The starting design is a nanobody that lies against a largely helical patch of adenine phosphoribosyltransferase from Calicophoron daubneyi, using its framework as well as its three CDR loops. All structures and binding effects here are computed predictions, not experimental findings.

Target sequence: MSTDQCTSETSGSTGVQNGENNDQIAQINAAVGIVPDFPKPGIQFRDIFGIFKDPLVTQNLIDELMLLISKNVLSTNSKIDAVLGLDARGFLLGPVLALNLKCAFVPIRKVGKLPGNCFSTSYDLEYGSATVEIQADGLRQGDQVIIFDDVLATGGTVRAATDLVRKCGANPMAAIFIIELNELEGRKKIESADVSVHSLIKY

Starting nanobody: QVQLQESGGGLVQPGGSLRLSCAASGSSISDVFIGWYRQAPGKQREPVAISDVLGNPYYAEPVKGRFTISRDNAQNKVYLQMNSLKPEDTAVYYCWLNNQRQGIQSWGQGTQVTVSS

A model of the two together, with the target as the first chain:
Amino acid sequence: MSTDQCTSETSGSTGVQNGENNDQIAQINAAVGIVPDFPKPGIQFRDIFGIFKDPLVTQNLIDELMLLISKNVLSTNSKIDAVLGLDARGFLLGPVLALNLKCAFVPIRKVGKLPGNCFSTSYDLEYGSATVEIQADGLRQGDQVIIFDDVLATGGTVRAATDLVRKCGANPMAAIFIIELNELEGRKKIESADVSVHSLIKY
Amino acid sequence: QVQLQESGGGLVQPGGSLRLSCAASGSSISDVFIGWYRQAPGKQREPVAISDVLGNPYYAEPVKGRFTISRDNAQNKVYLQMNSLKPEDTAVYYCWLNNQRQGIQSWGQGTQVTVSS
């Protein structure tokens, strides 16, 4: 959905790791590429596609995401009715998580990309605005949902997704990410909408 | 409605083994998330080993390779085999169940595991 990633990298990663016992997080993190000056000068782009080159690292990522969801969502809530994946990188693992949770997967896309009647909402970008949509019948009244994307940057797209979920009459319980860019403060934007934020790796 | 009863905790020396058992009543475990969390003194409750609705196990990093979760669907029980125990494994271990289809979640009362010389 959003392609804007901007960070000043610090060397102090604080992921939940102890040496040998957190080797999976270390493997996942090592597979994330850093592409300087993409798509613009001054940006340190976090490229998750390296993870998918190795099926063992991919499986470790899925396992860690399932443990994260269990700890932070399933342990305090009775059910998850759907996983909402954000266009486009949320689509890469969103359906896998939904399958393993035995619930629906529902895409949230940029305007004009979904068929049928849609709810839409707009949100501000660094330059201009964007509009995202969900199919109007994608969720049912009272559904309990989680939102998934690969990287939490400014949080604008995910915040817009929480608005769309509520327009459908559903409840966005949590947002789940592989990577969180702490300095962009996207967590605050999402939590202000009463949605908890959970991420595997924080920079 | 759903009740979970743990057993098998106790005092064990480092390097030893224990097998925890959890008996479920009021719900079949065949199509549920079921497994084990633990809580050490002063720490938050954390997942240890979780079996998803398809039976796939997920293990927390500190226990991977040492602990094994298993089910007996016919007896409606879940087990945690804990090998090569370390003092860091000392905690209250809780059985946990989440039935997504029925919207039901339940916690056991917990069983103490203490690993010390």

Numbering runs sequentially along each chain, without an antibody scheme. The binder's Phe33, Tyr58 and Trp96 cover a hydrophobic strip formed by target Met66, Leu67, Leu74 and Leu101. In CDR3, Asn98, Gln100 and Gln105 hydrogen-bond to the target backbone between Leu74 and Ile80, where a helix gives way to a loop. Framework residues Tyr37, Pro47 and Trp107 rest along that helix, while Glu61 reaches the backbone of target Asp23 and Gln24.

## Variant 1: positions 58, 59 and 101

The mutations are Tyr58 to Arg, Tyr59 to Ala and Arg101 to Pro. Tyr58 lies against target Asp63, Met66 and Leu67, Tyr59 grazes Leu67, and Arg101 sits near the similarly charged Lys102.

Under these mutations, predicted binding is worse than for the parent, meaning the best design so far. Arg58 gains a salt bridge to target Asp63 and Pro101 meets Lys102, but binder Glu61 loses its backbone hydrogen bonds. Better charge pairing apparently fails to cover the combined cost.

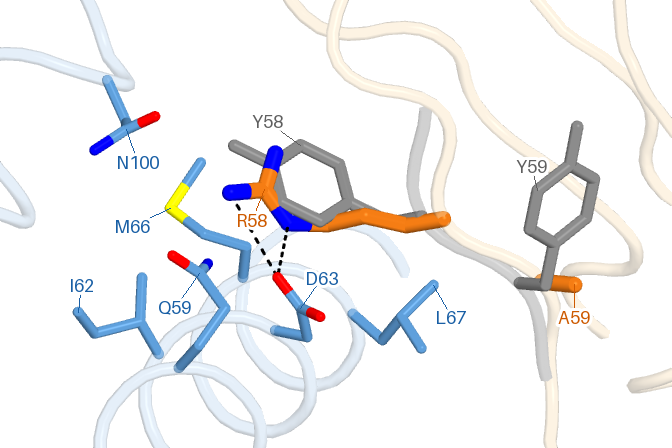
Tyr58 to Arg and Tyr59 to Ala near target Asp63, Met66 and Leu67, with old side chains gray, new ones orange and target residues blue. Dashes in these pictures mark polar contacts in a single prediction; the discussion ignores those that don't recur across predictions.

## Variant 2: positions 50, 52 and 59

Ile50 to Ala, Asp52 to Gly and Tyr59 to Glu all fall in CDR2. Their contacts are light: Ile50 with target Leu67 and Ser70, Asp52 with Asn100, and Tyr59 with Leu67.

Following these changes, predicted binding is greatly reduced. No reliable bound arrangement emerges, so contacts cannot explain the drop. The old side chains may help shape the binding face.

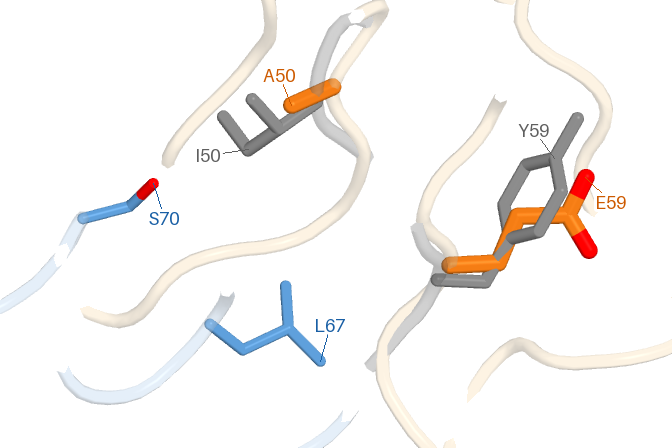
Ile50 to Ala and Tyr59 to Glu, overlaid on the parent's pose beside target Leu67 and Ser70.

## Variant 3: position 103

Gly103 to Lys adds a long side chain where CDR3 skims target Ser78 and Lys79.

Modelled binding deteriorates relative to the parent. Lys103 presses against target Lys79, another positive charge. Binder Tyr37 gains a hydrogen bond to Ser70, but Asn98 loses its bond to Ser78, and Glu61's backbone bonds go too. Lysine may be unsettling the local fit, and charge need not be the whole reason.

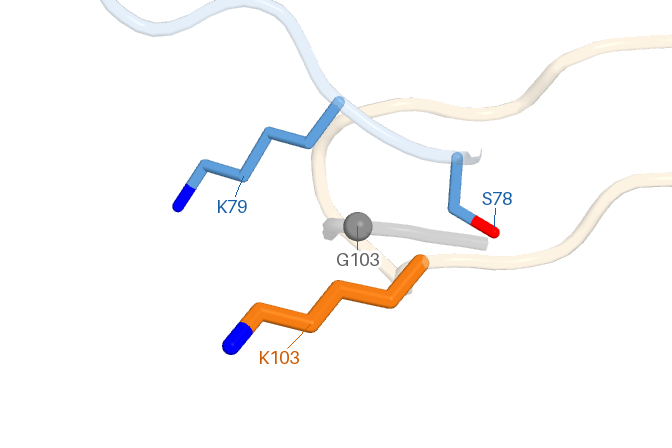
Gly103 to Lys beside target Ser78 and Lys79.

## Variant 4: positions 50, 99 and 101

This variant combines Ile50 to Thr, Asn99 to Leu and Arg101 to Tyr. Ile50 brushes target Leu67 and Ser70, Asn99 just reaches Ser78, and Arg101 neighbors Lys102.

Together, the changes sharply decrease the binder's expected affinity. It cannot be placed on the target with confidence, which leaves the cause open. As in variant 2, Ile50 has shrunk, but other mutations accompany it both times.

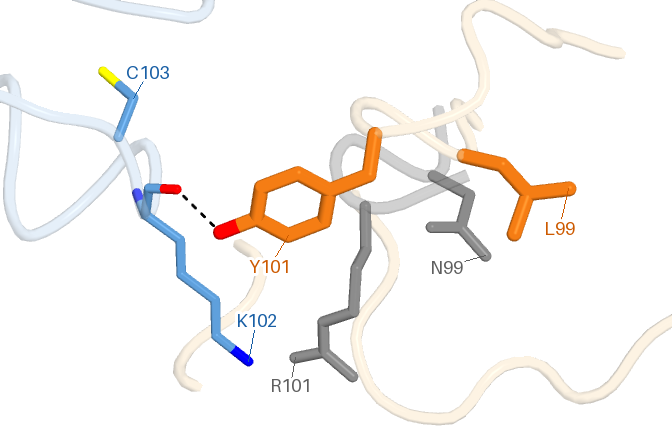
Arg101 to Tyr and Asn99 to Leu, with target Lys102 and Cys103.

## Variant 5: position 100

Gln100 to Ser shortens a CDR3 residue that leans on target Lys79 and hydrogen-bonds to the backbone of Ile80.

Against the parent, this is predicted to leave an about equally good binder, and it is not kept. Serine makes the same contacts, so glutamine's length seems unnecessary. Binder Glu61 again loses its backbone bonds, suggesting that this loss alone does not explain the earlier setbacks.

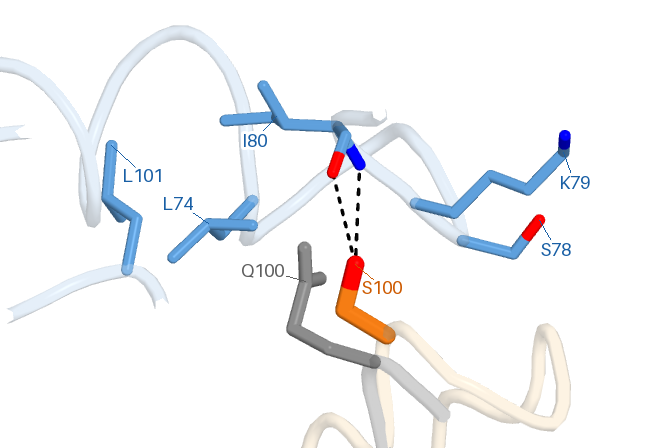
Gln100 to Ser near target Lys79, Ile80 and Leu101.

## Variant 6: positions 31, 52 and 104

Asp31 to Asn, Asp52 to Leu and Ile104 to Val alter residues in glancing contact with target Lys102, Asn100 and Ser78, respectively.

The combination seems to diminish computed affinity. Leu52 settles against target Asn100, Asn31 has no lasting contact, Val104 stays peripheral, and Glu61's backbone bonds disappear. Leucine may be a poor partner for a polar amide, though its effect is not isolated.

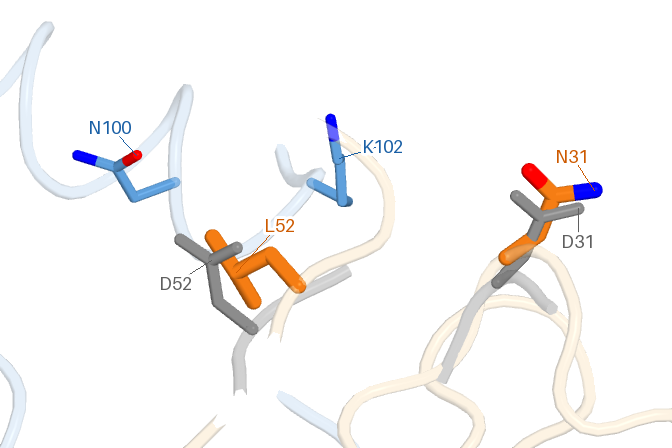
Asp52 to Leu and Asp31 to Asn, with target Asn100 and Lys102.

## Variant 7: position 105

Gln105 to Asn trims one carbon from a CDR3 residue that rests on target Ser75 and hydrogen-bonds to its backbone.

Under this mutation, predicted binding is better, and the variant becomes the parent. Asn105 bonds to the backbone of target Leu74 as well as Ser75, and binder Tyr37 gains a bond to Ser70. Helix ends expose backbone groups that lack partners, and the shorter amide probably meets them at a better distance.

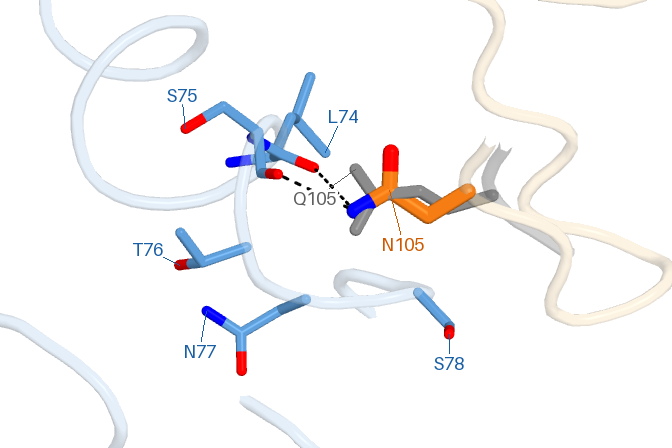
Gln105 to Asn beside target Leu74 through Ser78.

## Variant 8: position 58

Tyr58 to Ser removes a ring that covers target Asp63, Met66 and Leu67. In the current parent, this tyrosine also hydrogen-bonds to Asn100.

Following the swap, modelled binding is much reduced. Serine still touches Asp63 and Leu67 but loses Met66 and Asn100, and binder Tyr37 gives up its new bond. A salt bridge from binder Asp31 to target Lys102 does not compensate. The ring's coverage of Met66 likely matters.

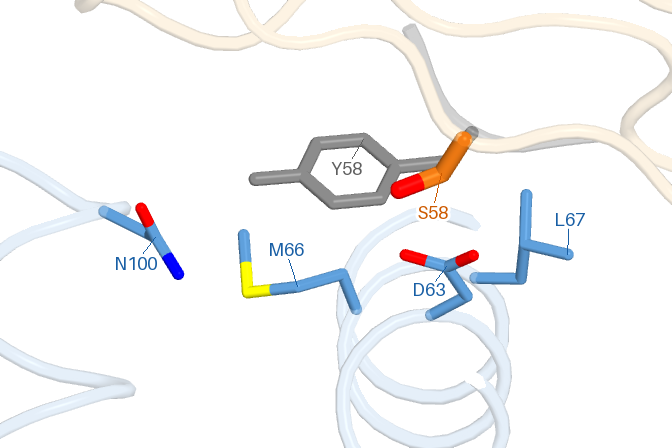
Tyr58 to Ser among target Asp63, Met66, Leu67 and Asn100.

## Variant 9: positions 52, 54 and 58

CDR2 receives Asp52 to Asn, Leu54 to Tyr and Tyr58 to Phe. Asp52 only grazes target Asn100, Leu54 has no stable contact, and Tyr58 spans Asp63, Met66, Leu67 and Asn100.

Predicted binding improves over the parent, and all three are carried forward. Asn52 hydrogen-bonds to the side chain and backbone of target Asn100, Tyr54 lies against Lys102, and Phe58 contacts Asp63, Met66 and Asn100. Unlike aspartate, asparagine's side chain can donate hydrogen bonds, which may suit this spot. The credit is shared, but Tyr58's hydroxyl appears dispensable in this setting.

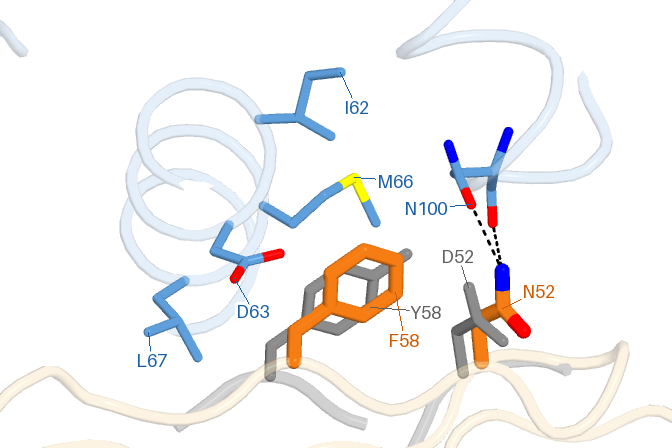
Tyr58 to Phe and Asp52 to Asn near target Asp63, Met66 and Asn100.

## Variant 10: positions 34, 53 and 57

Next come Ile34 to Val, Val53 to Pro and Pro57 to Thr. Only Val53 consistently touches the target, at Lys102.

These changes increase the binder's computed affinity, making this the new parent. Pro53 keeps the Lys102 contact, while Val34 and Thr57 stay out of the interface. Binder Asn56 gains a hydrogen bond to target Asn100, although Tyr37 lets go of Lys71 and Trp96 of Ser75. Proline restricts the backbone, so relocating it may favor a useful CDR2 shape. The contacts alone do not settle this.

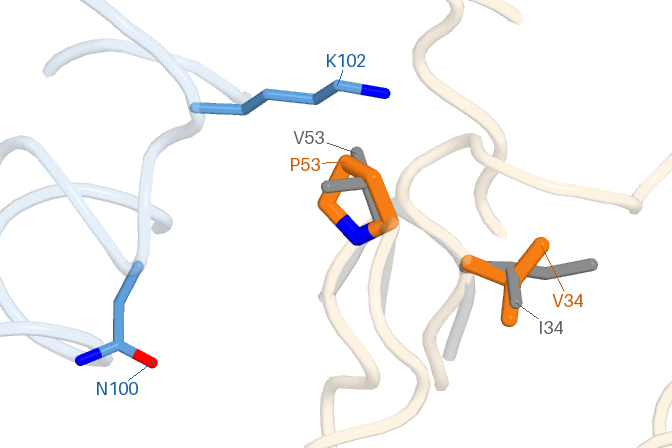
Val53 to Pro and Ile34 to Val, with target Asn100 and Lys102.

## Variant 11: position 50

Ile50 to Gln puts a polar group where isoleucine now nestles against target Leu67 and Ser70.

Against the parent, this is predicted to make a poorer binder. Gln50 retains Leu67 and hydrogen-bonds to Ser70, while binder Gln44 loses a bond to target Lys71. The new bond probably cannot repay the cost of stripping water from an amide and giving up isoleucine's fit.

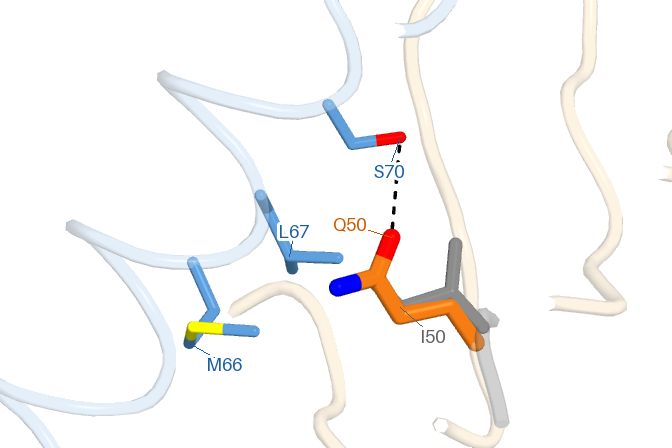
Ile50 to Gln beside target Met66, Leu67 and Ser70.

## Variant 12: positions 33, 54 and 98

The mutations are Phe33 to Tyr, Tyr54 to Asp and Asn98 to Pro. Phe33 sits among target Met66, Leu74 and Leu101, Tyr54 rests on Lys102, and Asn98 bonds to the backbone of Leu74 and Asn77.

The set seems to diminish modelled affinity severely, and the nanobody docks differently. Tyr33 bonds to target Asp63 and leaves both leucines, Asp54 skims Gln59, and Pro98 moves onto Asn100 through Lys102. Adding a hydroxyl to a greasy site and removing a hydrogen-bond donor could each contribute.

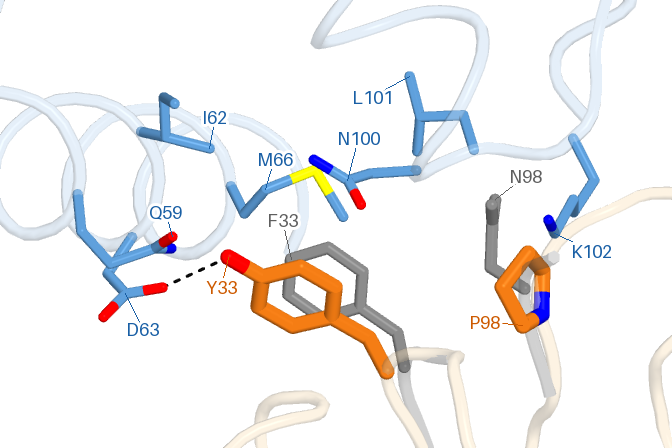
Phe33 to Tyr and Asn98 to Pro near target Asp63, Met66 and Asn100 through Lys102, with the parent overlaid on the variant's pose.

## Variant 13: positions 53, 99 and 103

Pro53 to Leu, Asn99 to Tyr and Gly103 to Ser arrive together. Pro53 contacts target Lys102, while the other two brush Ser78.

Under these mutations, expected binding is worse. Leu53 still meets Lys102, Tyr99 finds no steady partner, and Ser103 bonds to the backbone of target Lys79, while binder Asn98 loses its bond to Asn77. Replacing proline and glycine may shift the loops' preferred shapes.

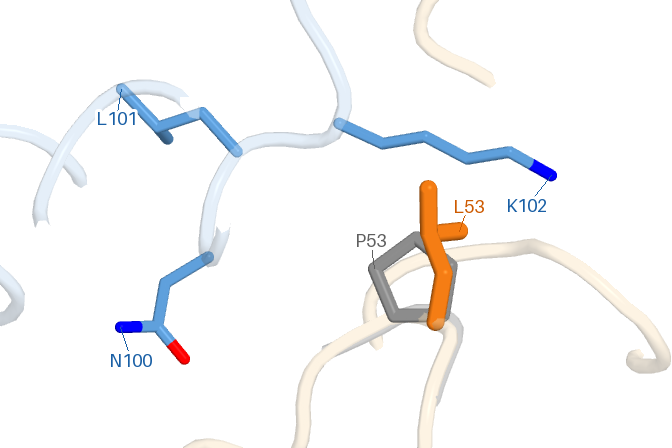
Pro53 to Leu beside target Asn100, Leu101 and Lys102.

## Variant 14: positions 29, 30 and 103

Ile29 to Val and Ser30 to Lys change CDR1 residues outside the interface, and Gly103 to Arg changes one that grazes target Ser78.

Following these changes, predicted binding is essentially unaltered, and the parent stays. Val29 and Lys30 make no stable contact, and Arg103 lies near target Lys79 without pressing on it as lysine did. Positive charge here seems tolerable in some settings, though the accompanying mutations could mask a cost.

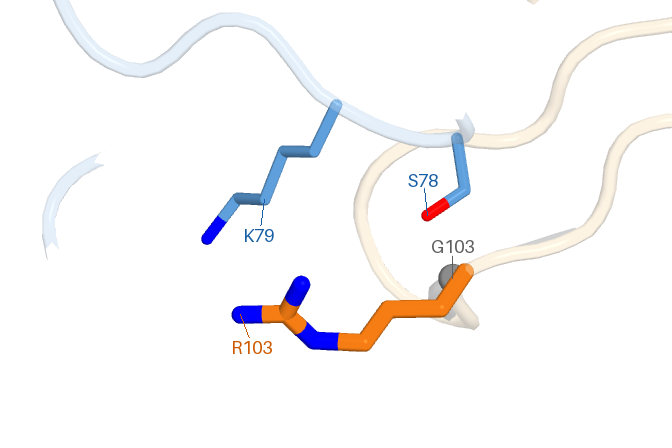
Gly103 to Arg beside target Ser78 and Lys79.

## Variant 15: positions 33, 50 and 103

This variant carries Phe33 to Lys, Ile50 to Leu and Gly103 to Ser. Phe33 covers target Met66, Leu74 and Leu101, Ile50 meets Leu67 and Ser70, and Gly103 skims Ser78.

Computed binding deteriorates steeply relative to the parent, leaving no trustworthy pose to inspect. Placing a charge against the hydrophobic strip is a plausible cause, but that mutation is not tested alone.

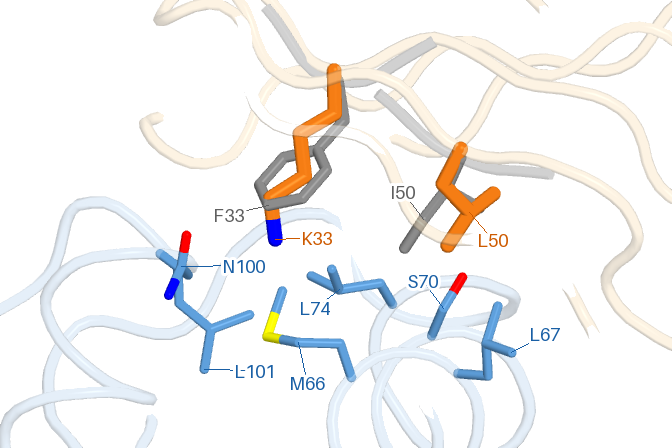
Phe33 to Lys and Ile50 to Leu, overlaid on the parent's pose near target Met66, Leu67, Leu74 and Leu101.

## The resulting design

The best design is variant 10, predicted to bind far better than the start. It carries Ile34 to Val, Asp52 to Asn, Val53 to Pro, Leu54 to Tyr, Pro57 to Thr, Tyr58 to Phe and Gln105 to Asn.

Final nanobody: QVQLQESGGGLVQPGGSLRLSCAASGSSISDVFVGWYRQAPGKQREPVAISNPYGNTFYAEPVKGRFTISRDNAQNKVYLQMNSLKPEDTAVYYCWLNNQRQGINSWGQGTQVTVSS

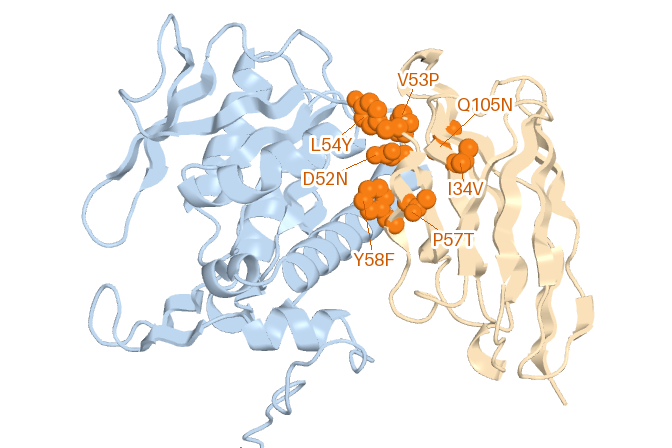
The whole final complex, with the target pale blue, the binder pale orange and side chains that differ from the start as orange spheres.

## What this target wants

The predictions favor a nonpolar center, with binder Phe33, Ile50, Phe58 and Trp96 over target Met66, Leu67, Leu74 and Leu101. Around it they favor short amides: Asn98 and Asn105 for the backbone near target Leu74, and Asn52 and Asn56 for target Asn100. Binder Pro53 and Tyr54 offer rings to target Lys102, while position 100 accepts glutamine or serine. The framework contributes too, with Tyr37 bonding to target Ser70, Glu46 pairing with Lys71, and Lys64 with Asp63.

Single mutations argue against serine at binder position 58, glutamine at 50 and lysine at 103. Combined ones caution, less directly, against adding polarity at 33 or proline at 98. Overall, the predictions favor refining hydrogen bonds at the rim while keeping the hydrophobic center intact.